# Reading an antibody interface on ribosomal protein uL6

The target is a plant protein containing the alpha-beta domain of uL6, a protein of the large ribosomal subunit. Its site is a sheet with exposed phenylalanines, bordered by the N-terminus and a small alanine-rich loop.

Target sequence: MEAKYFRFLKIVGVGYKARAEAAGRLLLLKLGYSHEVELTVPPAVRVFCFKNNVVCCTGIDKQRVHQFAATVRNCKPPEVYKGKGIMYVDEVIKKKQGKKSK

Starting antibody Fv: VH: QVQLVQSGAEVRKPGASVTVSCKTSGYSFDESIMVWVRQAPGQGLEWMGVIIALYGFAYFAQKFKGRVTLTRDTSTSTVFMELSSLRSDDTAIYYCARIEFKWLGDSAGTMFLFWGQGTLVTVSS VL: DIVMTQSPLSLPVTPGEAASISCRSSQSVQDSNGFNYLDWYLQKPGQSPQLLIYLGSNLDTGVPHRFSGSGSGTEFTLKISRVEAEDVGVYYCMQHRDDFTFGQGTKVEIK

Backbone model:
């Protein structure tokens, strides 16, 4: 039994999706761009996806797991108005109400 | 070794709710990803939902959305499945299982490796 | 949703004979690198399910080598080269490419 560390991300947005390929060595993200974002998963880390909108980063090295999870999040950081983007499942995003000036 | 011990058999009337517990031991509860699977009498296996114990984050098979709630109590290393608005066709054995990750050279898999003993829930008028 | 279809649903066998169980998926469970997200479980009478084979063809630790898994994409086969009395029970395939879906089960019994 090898995996001891986990970091979970959720992907929020219409049409945003994640899937794991190569048995967890490759992560593909649909984030509204003209092409999928493709991330190579480093040694000692593997990824799995649930419901195409939750990404599990797991592995035996805490720093590498957390570093890769941060890389995933940075592909589409959450925006403050609609809350769309990639965020940690335990992350609290303080949304701003839209304020229109005339 | 990882052990999953479920609560005892339950009898309910239609319209009621039931909660089945699944206590884990042998490994850190916080690293557990737990699923619930049911089996009606003489029928096959049917996945109901998954819970990530560390965060309490859960999601469900479409068929059970709105009727099933998954929770956990980290102080007792226990996950809970509550099924509401029970119908007679909810009579089944309910299993908890733990997802494990196997690292075999260049391959890695997820599988339901450890299973609880099952809990019979009977719904009858 | 990916639907898993097993055949046959009932498989009476004579001990020592080979057995073969088919599992088909409505969509490919294979990724772009050739990994098949398909596992096989055995539920012996009165017991919880137990893992036999993961990722299409890999035997779990302690599973007898008379069991084998093959196939890719949408079609998979579990074979038992020489059925023993302890092999009776219901065999399930399960895909985990998209959520978790089991086949209907194949009941293997001694005739």

HC and LC mark the antibody's heavy and light chains, and residues with neither label belong to the target. Numbering is sequential along each chain, with no antibody scheme applied. Every structure and outcome here is a computer prediction, not a laboratory measurement.

## The light chain and the alanine loop

Q: LC D31 hydrogen-bonds to the backbone of A22 and A23, and LC S32 to E21. With LC D to E at position 31 and S to G at position 32, is binding tightened or loosened?

A: Greatly loosened, by the look of the prediction. No reliable bound arrangement emerges. Glutamate may overshoot the backbone groups that aspartate reaches, while glycine gives up a hydroxyl and adds flexibility.

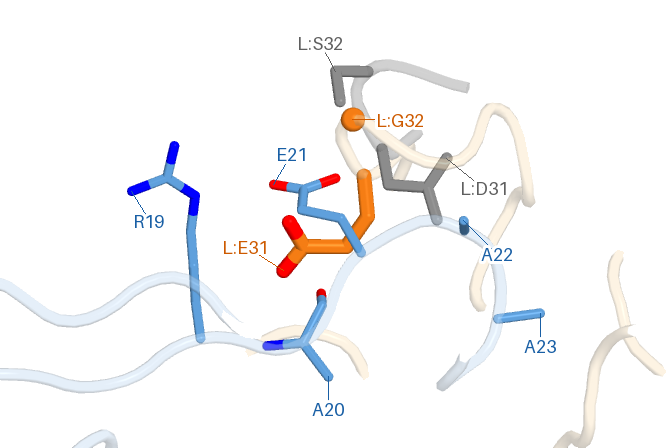
LC D to E at position 31 and S to G at position 32 are overlaid on the earlier pose near E21, A22 and A23, with old side chains gray, new ones orange and target residues blue. Each close-up shows one of several predicted models, with close polar atoms joined by dashes; the discussion ignores those that don't recur across predictions.

Q: LC Y37 hydrogen-bonds to the A23 backbone, while LC R97 bonds to the A20 backbone and forms a salt bridge with E21. Do LC Y to L at position 37 and R to G at position 97 raise binding?

A: They don't; predicted binding falls sharply, and the antibody's placement becomes uncertain. Neither replacement can make those side-chain bonds, a likely cause.

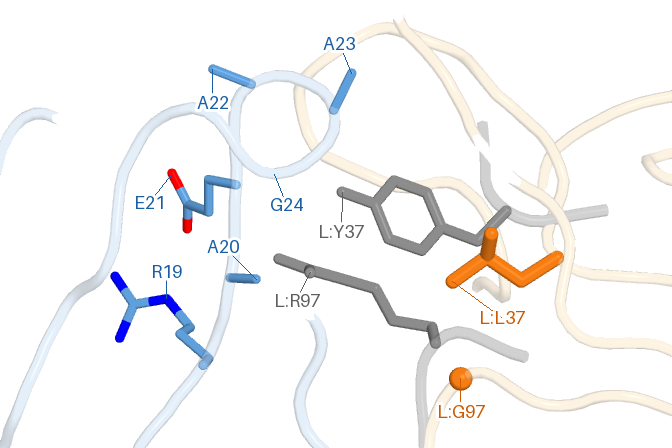
LC Y to L at position 37 and R to G at position 97 appear beside A20, E21 and A23.

## The sheet and its rim

Q: HC E31 rests against K4 and F6, and HC A108 against R46. Do HC E to N at position 31 and A to S at position 108 improve complementarity?

A: No, modelled binding is about unchanged. HC N31 touches only F6, while HC S108 keeps R46 and bonds to the A23 backbone. Gains and losses may cancel, and the starting design stays.

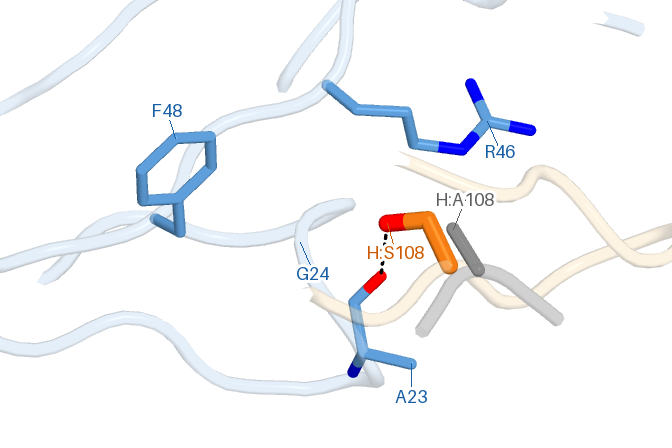
HC A to S at position 108 is shown with A23 and R46.

Q: HC Y55 bonds to R7 and touches F8, V89 and D90; HC Y59 lies against F50 and K51; LC Y37 and LC R97 hold A23, A20 and E21. Do HC Y to I at position 55 and Y to F at position 59, with LC Y to I at position 37 and R to G at position 97, sacrifice binding strength?

A: Yes, much of the predicted strength goes, leaving no dependable complex. Removing hydrogen-bonding groups from both chains may be too costly.

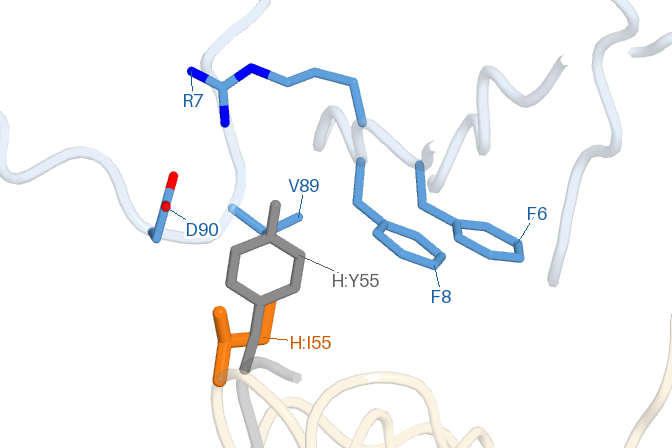
HC Y to I at position 55 is shown with R7, F8, V89 and D90.

## CDR-L1 and its neighbours

Q: LC D31 holds the alanine loop's backbone, and LC F100 leans on F50. With LC D to S at position 31 and F to R at position 100, is binding tightened or loosened?

A: Much looser in the prediction, with no trustworthy contacts to inspect. Serine may fall short of the loop, and charged arginine probably suits F50 poorly.

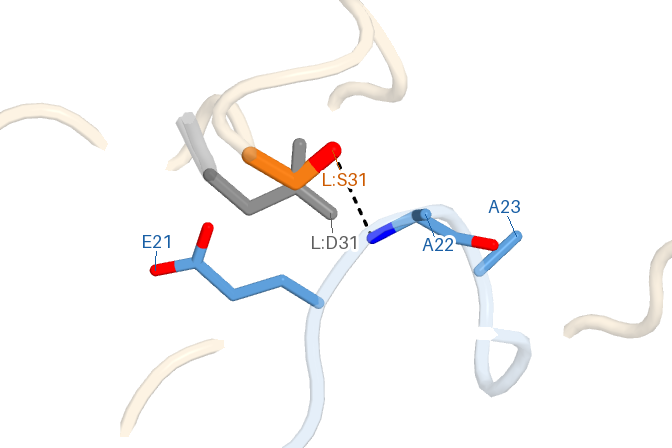
LC D to S at position 31 appears beside E21, A22 and A23.

Q: LC F35 covers A22 and A23, and LC Y37 bonds to A23. Do LC F to I at position 35 and Y to K at position 37 raise binding?

A: They don't; computed binding drops steeply, and the complex is poorly defined. Flat rings plausibly cradle these small alanines better than branched or charged side chains.

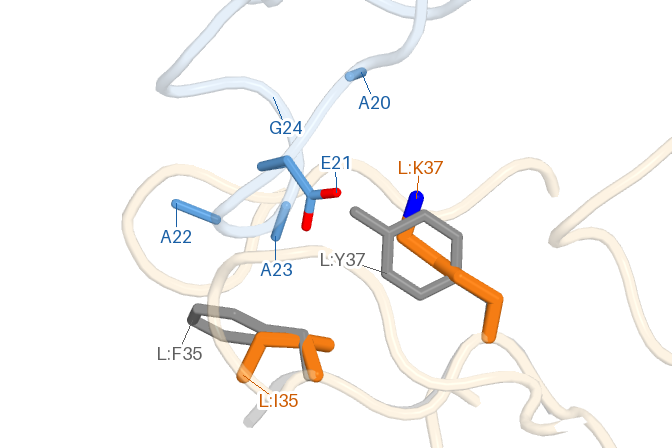
LC F to I at position 35 and Y to K at position 37 are overlaid on the earlier pose near A22 and A23.

Q: HC G105 grazes R46, while LC D31, LC S32 and LC Y37 bond along E21 to A23. Does HC G to A at position 105, with LC D to L at position 31, S to F at position 32 and Y to F at position 37, improve complementarity?

A: No, predicted binding worsens greatly, without a convincing docked structure. The hydrophobic replacements probably leave the loop's polar groups without partners.

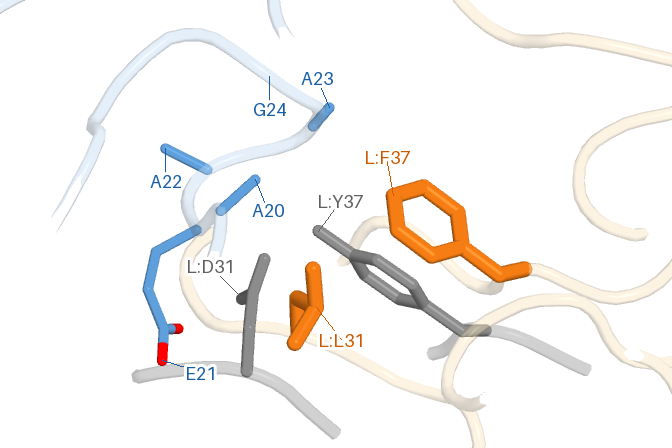
LC D to L at position 31 and Y to F at position 37 are shown with A20 through G24.

## Heavy-chain loops across the sheet and N-terminus

Q: HC F57 touches V54, while HC G109 has no consistent target contact. Do HC F to Y at position 57 and G to S at position 109 sacrifice binding strength?

A: No, predicted strength improves, making this the best design so far. HC Y57 keeps V54 and reaches V89, while HC S109 still lacks a steady partner. Broader ring contact or a stiffer CDR-H3 could be responsible.

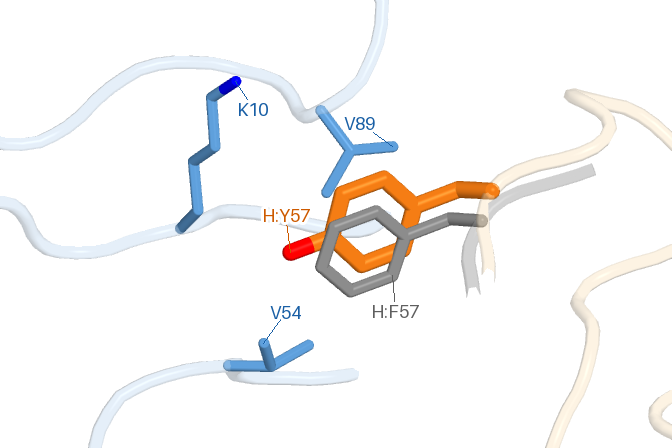
HC F to Y at position 57 appears with K10, V54 and V89.

Q: HC I33 touches F8, HC Y59 meets F50 and K51, HC F101 meets F6 and F48, and LC R97 holds A20 and E21. With HC I to P at position 33, Y to L at position 59 and F to Y at position 101, plus LC R to N at position 97, is binding tightened or loosened?

A: Seemingly neither in the prediction, so the variant is set aside. HC P33 adds F6 and F50, HC L59 adds V54, and HC Y101 pairs backbones with A3. These gains may offset the lost bonds of LC R97, which appears dispensable in this combination.

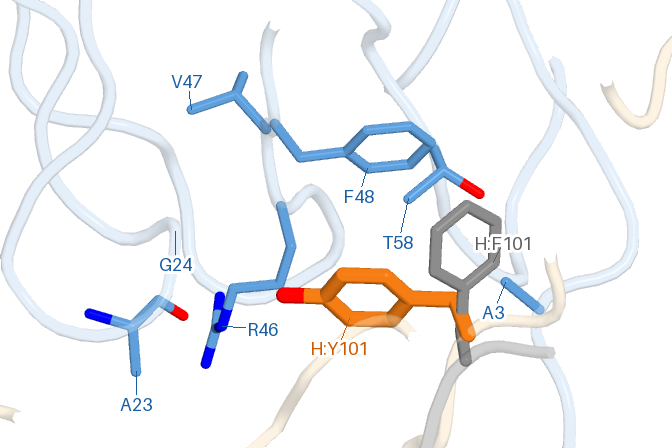
HC F to Y at position 101 is shown with A3, R46, F48 and T58.

Q: HC Y59 touches F50 and K51, HC E100 sits near the like-charged E2, HC W103 meets M1, R46 and G59, and HC F112 has no regular target partner. Do HC Y to W at position 59, E to R at position 100, W to F at position 103 and F to Q at position 112 raise binding?

A: They do, as modelled, and all carry forward. HC R100 forms a salt bridge with E2, and HC W59 covers F50, N52 and V54. HC F103 pairs backbones with M1 and nestles among A3, A44, V45, R46 and G59, while HC Q112 stays unengaged. Turning repulsion into attraction is an appealing explanation, though the packing changes too.

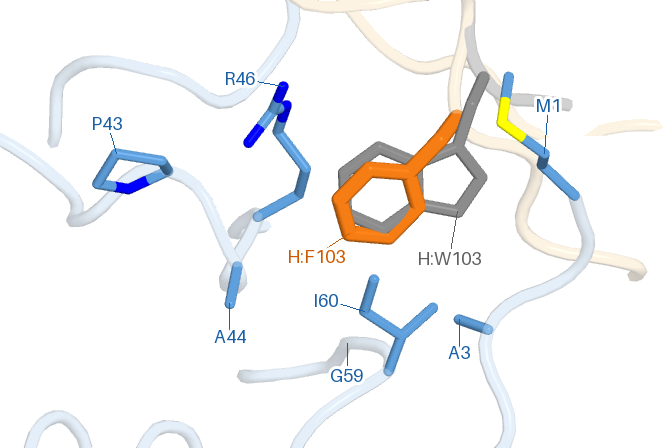
HC W to F at position 103 appears among M1, A3, A44, R46 and G59.

Q: HC I52 touches F8, HC S109 now bonds to A23 and touches R46, HC M111 meets F48 and F50, and LC D98 brushes K51. Do HC I to L at position 52, S to F at position 109 and M to I at position 111, plus LC D to Y at position 98, improve complementarity?

A: No, computed binding is essentially level, and none is kept. HC L52 adds V89 and HC F109 trades A23 for T58, while HC I111 loses F50 and LC Y98 finds no partner. New packing may just repay the losses.

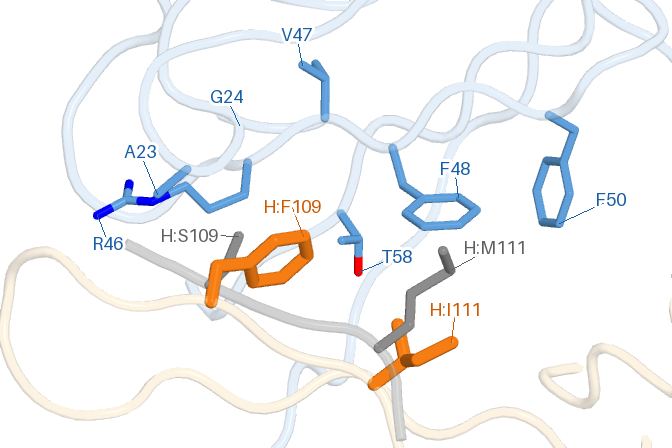
HC S to F at position 109 and M to I at position 111 are shown with A23, R46, F48 and F50.

Q: HC F101 bonds to A3 and touches F6, F48, F50, C56 and T58, while HC A108 skims A23 and R46. Do HC F to Y at position 101 and A to G at position 108 sacrifice binding strength?

A: No, predicted strength is preserved, though the best design so far stands. HC Y101 keeps every partner except F50, and HC G108 stays peripheral. The ring and backbone seem to do the work at HC position 101.

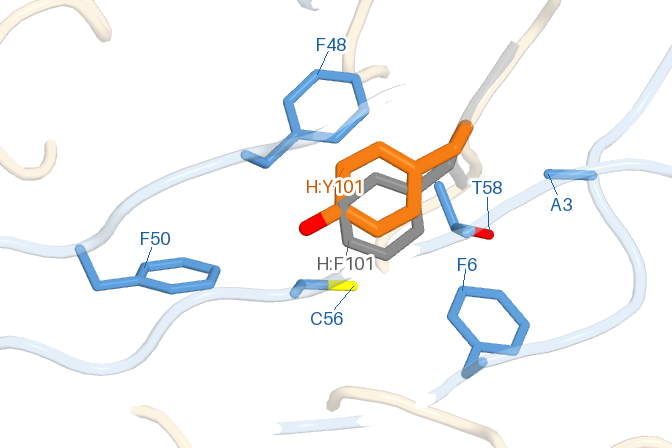
HC F to Y at position 101 appears among A3, F6, F48, C56 and T58.

## Both chains at the edges of the site

Q: HC Y55 touches V89 and D90, while LC D31, LC S32 and LC Y37 bond along E21 to A23. With HC Y to W at position 55, plus LC D to Y at position 31, S to G at position 32 and Y to S at position 37, is binding tightened or loosened?

A: Loosened, by the look of the model. HC W55 keeps its neighbours, but LC Y31 lies against the loop without hydrogen bonds, and LC S37 loses contact. Bulk seems a poor substitute for those bonds.

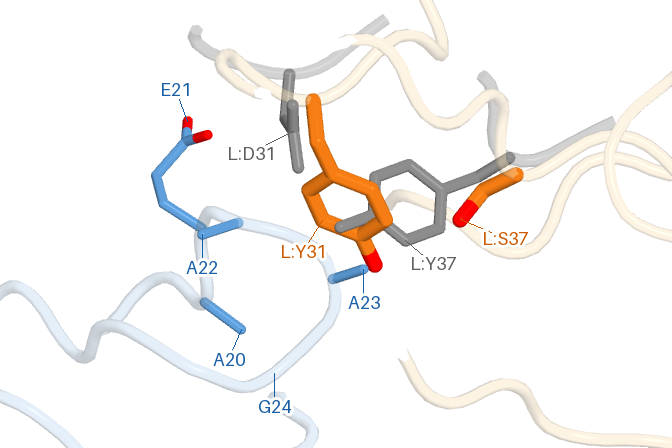
LC D to Y at position 31 and Y to S at position 37 appear beside A20 through G24.

Q: HC E31 touches F6, and LC S32 hydrogen-bonds to E21. Do HC E to N at position 31 and LC S to Q at position 32 raise binding?

A: They do in the prediction, and both join the best design so far. HC N31 adds a bond to the K4 backbone, while LC Q32 keeps its own backbone bond to E21 and rests against it. Either could help. HC N31 lacks that K4 bond in the earlier, neutral variant, so context may matter.

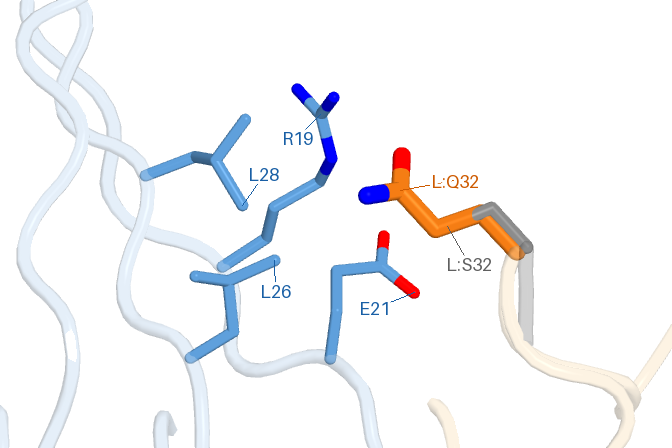
LC S to Q at position 32 is shown with R19, E21, L26 and L28.

Q: HC Y55 bonds to R7 and touches F8, V89 and D90, while LC D31 bonds to A22 and A23. Do HC Y to F at position 55 and LC D to Y at position 31 improve complementarity?

A: No, expected binding is far worse. HC F55 loses R7 and F8, and LC Y31 touches the loop without bonding to it. The missing bonds probably outweigh any relief from removing a negative charge near E21.

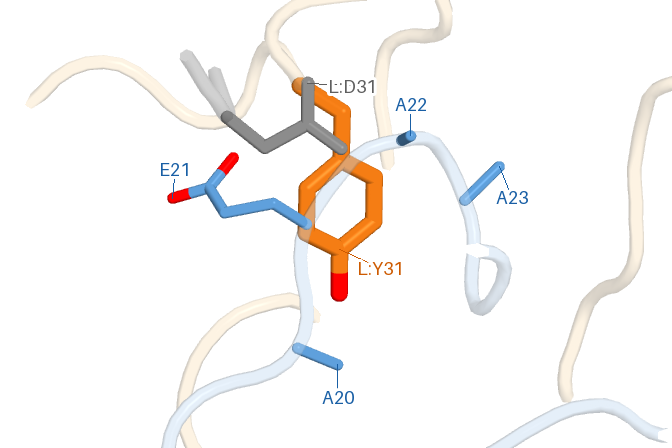
LC D to Y at position 31 appears with A20 through A23.

Q: HC I52 touches F8, HC Y57 meets K10 and V54, HC R100 pairs with E2, and LC D31 holds the alanine loop. Do HC I to Y at position 52, Y to M at position 57 and R to T at position 100, plus LC D to I at position 31, sacrifice binding strength?

A: Yes, the predicted loss is large, and no credible binding geometry remains. Giving up both a salt bridge and the loop bonds is a plausible cause.

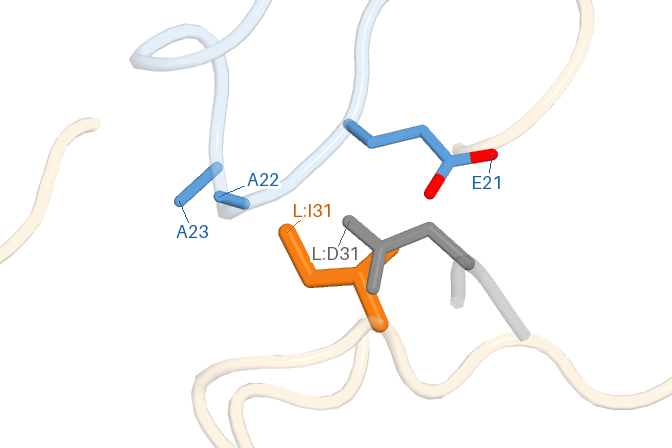
LC D to I at position 31 is shown with E21, A22 and A23.

Q: HC T110 grazes F48, while LC Q32, LC Y37 and LC D99 bond to E21, A23 and K51 respectively. With HC T to I at position 110, plus LC Q to K at position 32, Y to L at position 37 and D to W at position 99, is binding tightened or loosened?

A: Greatly loosened, as modelled. HC I110 and LC L37 make no lasting contact, LC K32 touches E21 without a salt bridge, and LC W99 lies on F50 and K51. Lost hydrogen bonds are again the likely cost.

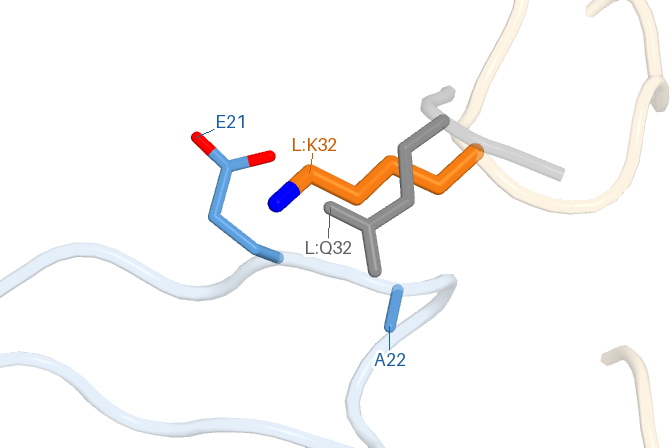
LC Q to K at position 32 appears near E21 and A22, with the old binder overlaid on the new pose.

Q: HC N31 bonds to K4 and touches F6, while HC F103 bonds to M1 and sits among A3, A44, V45, R46, G59 and I60. Do HC N to E at position 31 and F to H at position 103 raise binding?

A: They don't; they lower predicted binding. HC E31 only brushes its neighbours, and HC H103 keeps the M1 bond but packs against just V45 and R46. The lost K4 bond and the smaller, more polar ring may both contribute.

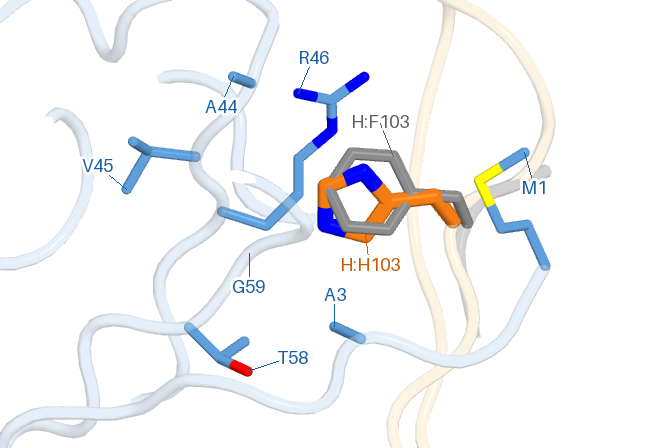
HC F to H at position 103 is shown with M1, A3, V45 and R46.

## What this target wants

The overall best is the variant that adds HC N31 and LC Q32 to the previously kept HC Y57, HC S109, HC W59, HC R100, HC F103 and HC Q112. It is predicted to bind far better than the start, with a confidently modelled interface.

Final sequence: VH: QVQLVQSGAEVRKPGASVTVSCKTSGYSFDNSIMVWVRQAPGQGLEWMGVIIALYGYAWFAQKFKGRVTLTRDTSTSTVFMELSSLRSDDTAIYYCARIRFKFLGDSASTMQLFWGQGTLVTVSS VL: DIVMTQSPLSLPVTPGEAASISCRSSQSVQDQNGFNYLDWYLQKPGQSPQLLIYLGSNLDTGVPHRFSGSGSGTEFTLKISRVEAEDVGVYYCMQHRDDFTFGQGTKVEIK

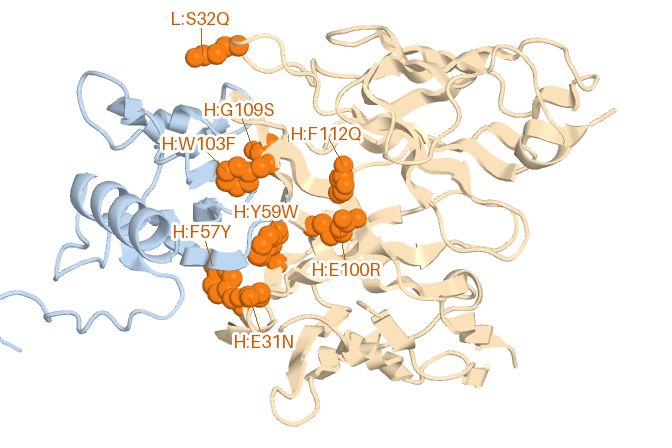
The whole final complex shows the target in pale blue and the binder in pale orange, with side chains that differ from the start as orange spheres.

On the sheet, the predictions favor aromatic coverage: HC Y55 by R7 and F8, HC Y57 and HC W59 around V54, and phenylalanine or tyrosine at HC position 101 over F6 and F48. At the N-terminus, they favor a positive HC R100 opposite E2, a hydrophobic ring at HC position 103, and a neutral amide at HC position 31 for the K4 backbone.

At the alanine loop, they favor side chains that hydrogen-bond to exposed backbone, especially LC D31 and LC Y37, with LC Q32 alongside E21. Every variant replacing LC D31 or LC Y37 fares worse, although no mutation is tested alone. The predictions argue against trading those bonds for hydrophobic bulk, even to remove an apparent charge clash.